User: The target is a DUF1934 domain-containing protein from Bacillaceae, and the binder is a 69-residue minibinder.

Target: MTESTPVQIHVLSEIQNGQEKETIEMNTTGEYIEKGTYSYLRYEETHELGAVKTTVKMNEHEVIVMRSGAITMKQRFIKDTVTLTDYGTPFGKLQLETKTNSLSIKKAELESRLVILYDLQIDVNETHVHKLVITYKEA

Starting binder: SEEEKMKELIAFMKKYRKENNKEDHNIVDILREVIDIVKEAKKIVGEENEELSYILRNLKKLMIRFFRV

Modelled complex:
Amino acid sequence: MTESTPVQIHVLSEIQNGQEKETIEMNTTGEYIEKGTYSYLRYEETHELGAVKTTVKMNEHEVIVMRSGAITMKQRFIKDTVTLTDYGTPFGKLQLETKTNSLSIKKAELESRLVILYDLQIDVNETHVHKLVITYKEA
Amino acid sequence: SEEEKMKELIAFMKKYRKENNKEDHNIVDILREVIDIVKEAKKIVGEENEELSYILRNLKKLMIRFFRV
């Protein structure tokens, strides 16, 4: 039995590579599901490479972001832990390292917010510093 | 729009990869190669060259945005 709630979702990504900083924002609608000890957000977005379906699986210990469509990835965030992600694109696959520096979920009556601070190591010579903020509330 | 320019850059990179027998190189390596070529061109032409600076900024932007969540 799946119980889902329509939600308004705001995604803010701040990404820094040395002196270069990019900010990407998106507002969309999606679904919120609670199942077992996990909460889930499900939504669609348009990536530079095409349409992507995104699922955010989260609890107080970890967050898993799963994307399929124009890109394929399963990125796991655990505070103070390095995890490996296979990042699939039409141009081939990359193995990326995620070092989660901070992981915070704040559930409130009007809206809830997930904040992840992490380093994404593209390879030995390039690391991007990320701040990901996902805010959701009943639609 | 910037979104259309990014799509054009992605299409160019895909074509460049195929036409230059770089299909066995990942897209990140190819993008870095192009960025390095533009940086070297700036050293030769002049660091303040507006067209090369614009190209370099957009290539760096693509590198960053490619890995957004």

What is the site like?

Advisor: It consists of strands and loops, where hydrophobic target residues such as Y87, F91, L94 and I122 accompany the acidic E22, E48, D123 and E126. All structures and outcomes here are computed predictions, not measurements. Each round is compared with the reference, the best design so far.

User: Would V69S make a stronger or weaker candidate?

Advisor: Stronger, the prediction suggests. At the binder's tip, valine rests against target V65 and L132. Serine instead hydrogen-bonds to target Q75 and Y118, and through its backbone to R67 and Y118, probably satisfying polar groups there. V69S joins the reference.

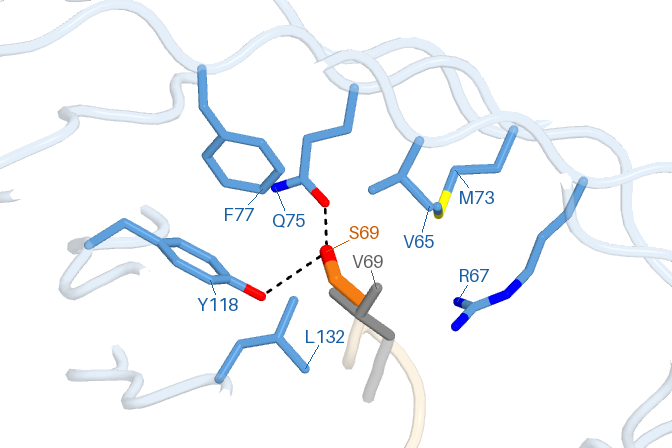
V69S, old side chain gray and new orange, with target V65, R67, Q75, Y118 and L132 in blue. Only one of the repeated predictions is pictured each time, with dashes for its possible hydrogen bonds; the description keeps to bonds found in a majority of the models.

User: With R32Y, is binding tightened or loosened?

Advisor: Greatly loosened, as modelled. This helix 2 arginine forms salt bridges with target D123 and E126. The variant cannot be placed reliably, so its contacts offer no explanation.

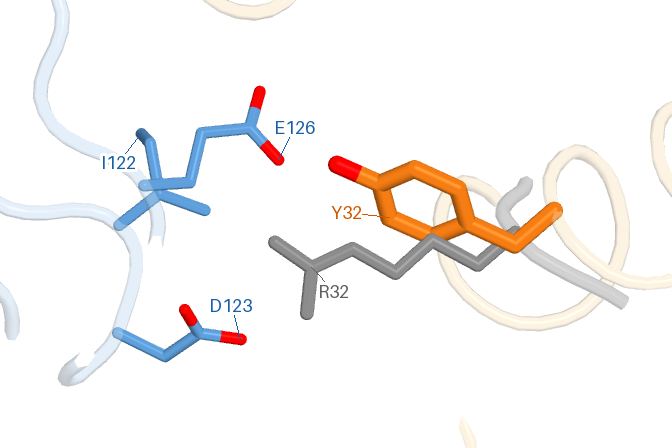
R32Y overlaid on the earlier design's pose, with target I122, D123 and E126.

User: Does F66H make the binder less effective?

Advisor: Yes, far less in the prediction. Ending helix 3, phenylalanine lies against target H47, L49 and T89. Histidine may be too polar here, though its placement is uncertain.

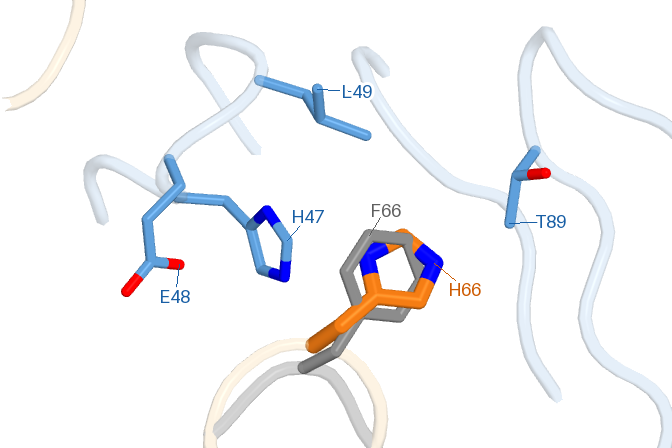
F66H with target H47, E48, L49 and T89.

User: Does R65Q reduce binding?

Advisor: Yes, predicted binding falls sharply. This helix 3 arginine forms salt bridges with target E22 and E48. Glutamine hydrogen-bonds to target H47, which apparently cannot replace the charge pairing.

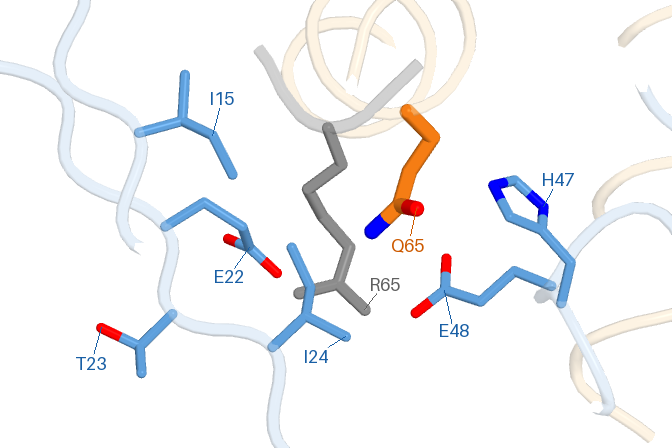
R65Q with target E22, I24, H47 and E48.

User: True or false: R17V with F67Y binds less tightly than the reference.

Advisor: True, by a wide computed margin. In helix 1, valine loses arginine's hydrogen bonds to the backbone of target P90 and F91. In the tail, tyrosine keeps phenylalanine's hydrophobic neighbors but loses the backbone bond to target Y87. Either swap could be responsible.

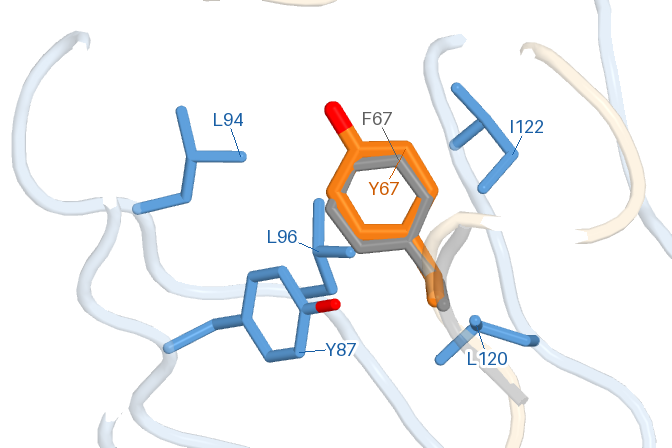
F67Y with target Y87, L94, L96, L120 and I122.

User: Verdict on K14L with R17K?

Advisor: Predicted to be beneficial. In helix 1, leucine extends position 14's contact from target F91 to P90 as well. K17 keeps the hydrogen bond to target F91's backbone, though not P90's. Better hydrophobic cover of this loop may help, but neither swap earns separate credit. Both join the reference.

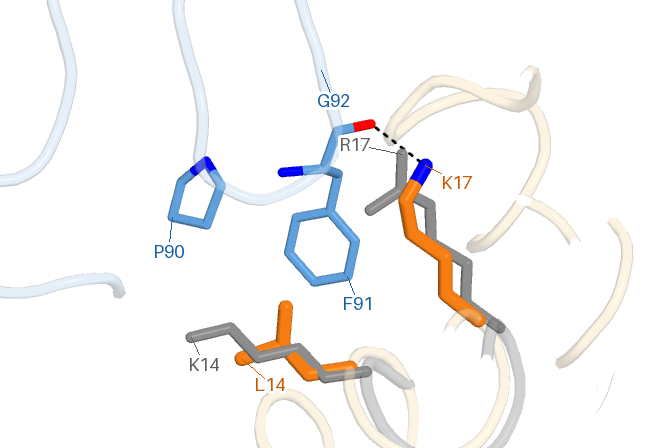
K14L and R17K with target P90, F91 and G92.

User: Would K61E with L62I be stronger or weaker?

Advisor: Much weaker, as computed. On helix 3, glutamate puts like charge beside target E22, while isoleucine loses leucine's steady contact with target E48. Either or both could hurt.

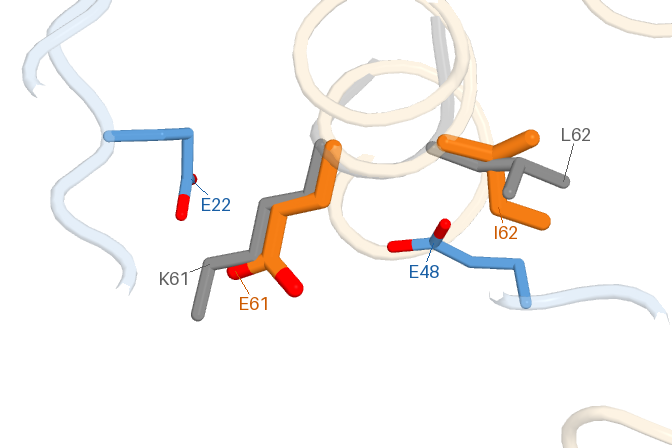
K61E and L62I with target E22 and E48.

User: Does N26Y tighten or loosen binding?

Advisor: It is expected to loosen it greatly. This loop asparagine touches target L94. Tyrosine may be too bulky, but no dependable arrangement emerges to show it.

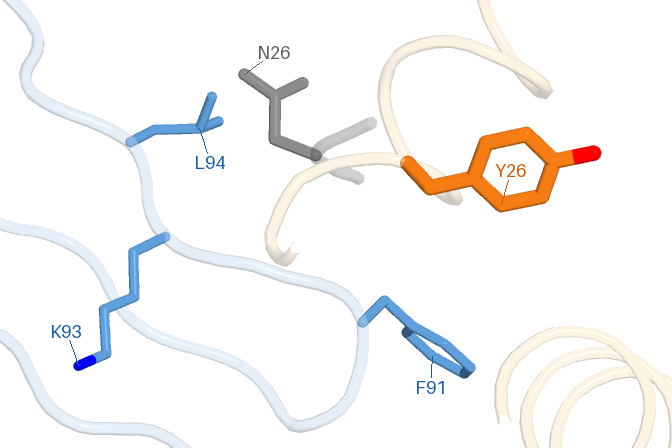
N26Y with target F91, K93 and L94.

User: Does N26H render the binder less effective?

Advisor: Yes, much less, as modelled. Histidine still touches target L94, while the backbone bond to target Y87 shifts from binder F67 to F66. Rings may fit this loop poorly, but the contacts give no clear cause.

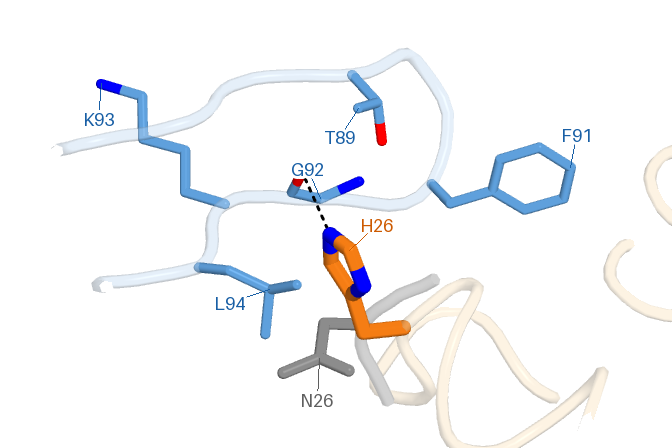
N26H with target T89, F91, K93 and L94.

User: Does K17F reduce binding?

Advisor: Yes, a reduction is predicted. Phenylalanine still meets target F91 but cannot donate lysine's hydrogen bond to its backbone, which likely explains the loss.

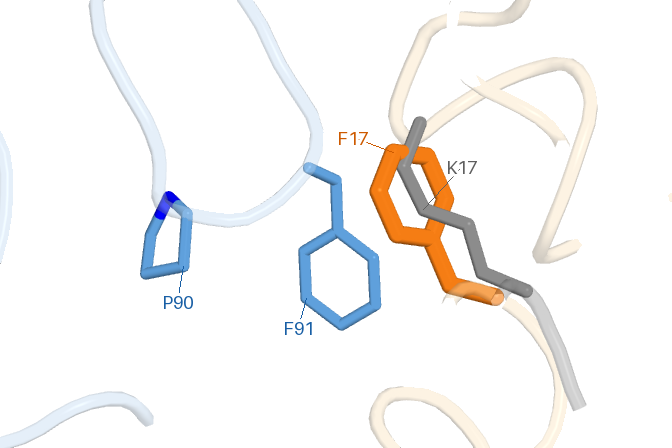
K17F with target P90 and F91.

User: True or false: R32Y, made on the present reference, binds less tightly.

Advisor: False; it is predicted to bind more tightly. Replacing the salt bridges, tyrosine lies against target D123 and E126 and hydrogen-bonds to E126. Binder I64 also reaches target H128. This swap fared badly before K14L and R17K, so its value seems to depend on the rest of the binder. It joins the reference.

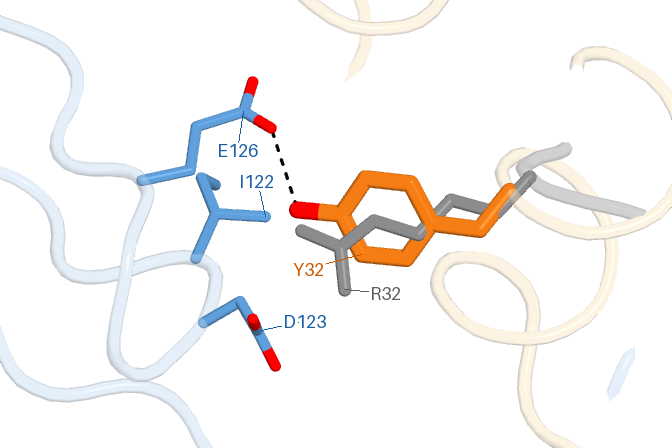
R32Y with target I122, D123 and E126.

User: Verdict on S69Q?

Advisor: Detrimental, by the prediction. Glutamine keeps a hydrogen bond to target Q75 and reaches S13, V65 and L132, but gives up serine's bonds to target R67 and Y118. The shorter polar side chain seems to fit that network better.

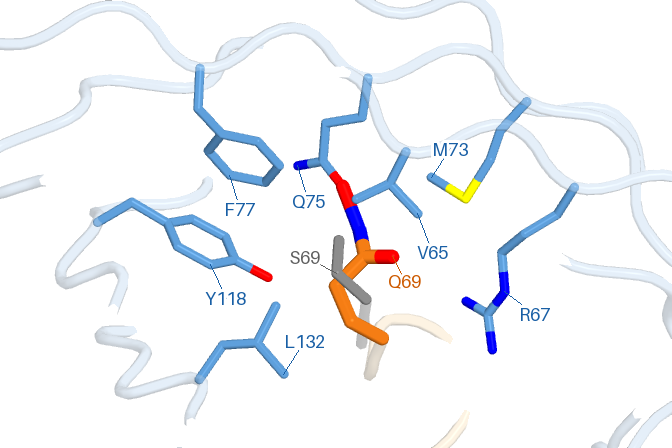
S69Q with target V65, R67, Q75, Y118 and L132.

User: Is F67I a stronger or weaker candidate?

Advisor: Far weaker, as modelled. The binder's ring nestles among target Y87, L94, L96, L120 and I122. Isoleucine probably fills that space poorly, although the variant has no trustworthy placement.

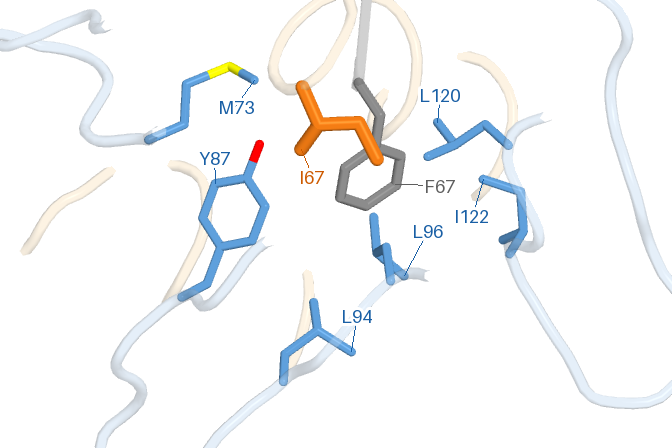
F67I with target Y87, L94, L96, L120 and I122.

User: With K17H, is binding tighter or looser?

Advisor: Much looser, in the prediction. Histidine stays against target F91 but loses the backbone hydrogen bond, again suggesting that bond matters. Binder I10 also loses touch with target F91.

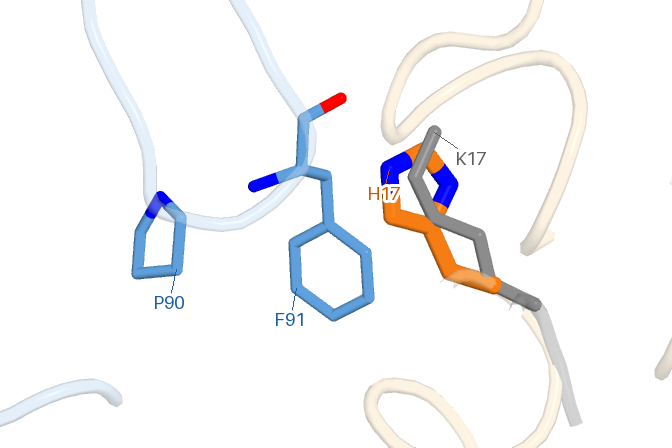
K17H with target P90 and F91.

User: Does L62R make the binder less effective?

Advisor: Yes, far less, as computed. Arginine turns leucine's contact with target E48 into a salt bridge, but helix 1 loses packing against target E48, P90 and F91. That disturbance may outweigh the new charge pair.

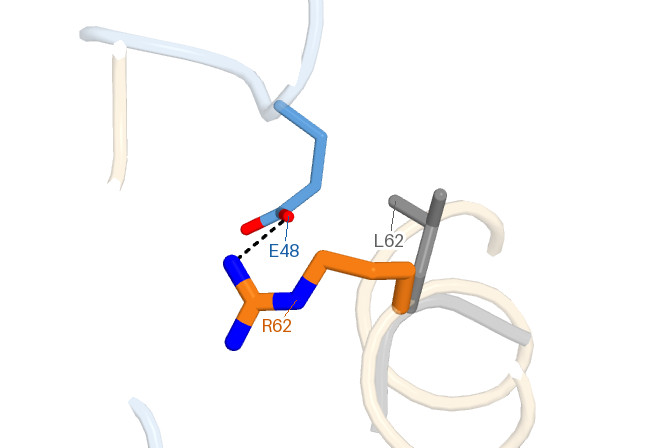
L62R with target E48.

User: Does L62F reduce binding?

Advisor: Yes, a large drop is predicted. Phenylalanine still touches target E48, yet binder I10 and I30 lose contact with target F91. Leucine's shape may help hold the helices in position.

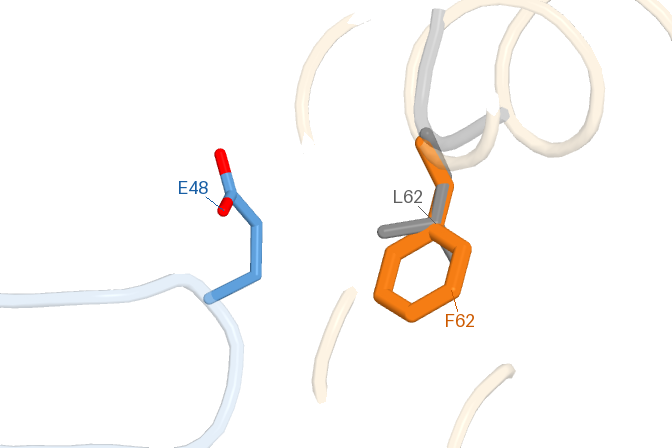
L62F with target E48.

User: True or false: R65L binds less tightly than the reference.

Advisor: True, as predicted. Leucine touches target I24 and E48 and bonds through its backbone to H47, but loses the salt bridges to target E22 and E48. As with glutamine, the missing charge is the likely cost.

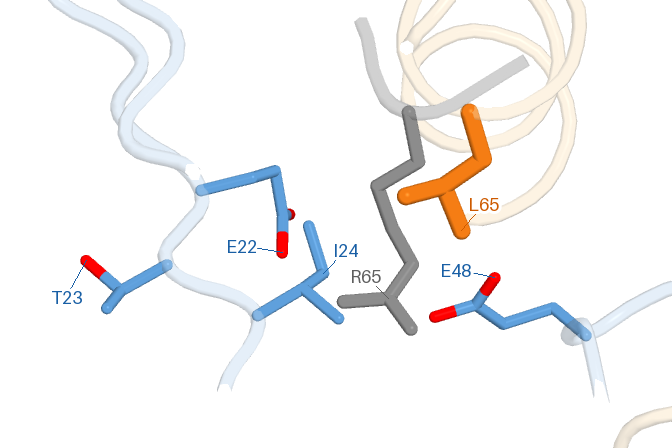
R65L with target E22, T23, I24 and E48.

User: Which design comes out best?

Advisor: The one carrying K14L, R17K, R32Y and V69S. It is predicted to bind far better than the start, with a confidently modelled interface.

Its sequence: SEEEKMKELIAFMLKYKKENNKEDHNIVDILYEVIDIVKEAKKIVGEENEELSYILRNLKKLMIRFFRS

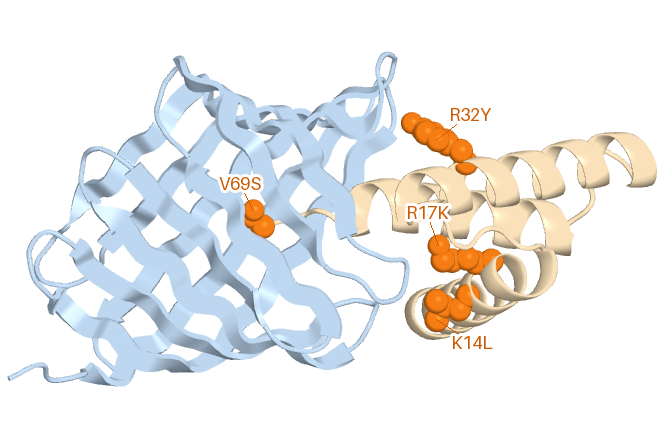
The final complex, target pale blue and binder pale orange, with side chains changed from the start as orange spheres.

User: What does this target want from a binder?

Advisor: The predictions favor phenylalanine at binder positions 66 and 67, the latter filling the hydrophobic patch around target Y87. They favor surrounding target F91 with the binder's nonpolar I10, M13, L14, I27 and I30, plus a long hydrogen-bond donor such as lysine at 17.

For polar contacts, they favor binder R65 pairing with target E22 and E48, and a small serine at 69 bonding to target Q75 and Y118. Tyrosine at binder position 32 helps only in the design already carrying L14 and K17.

In the binder, they argue against rings at 17 or 26, neutral side chains at 65, and replacing leucine at 62, even to gain a salt bridge. Negative charge facing target E22 is also suspect, though no round tests it alone.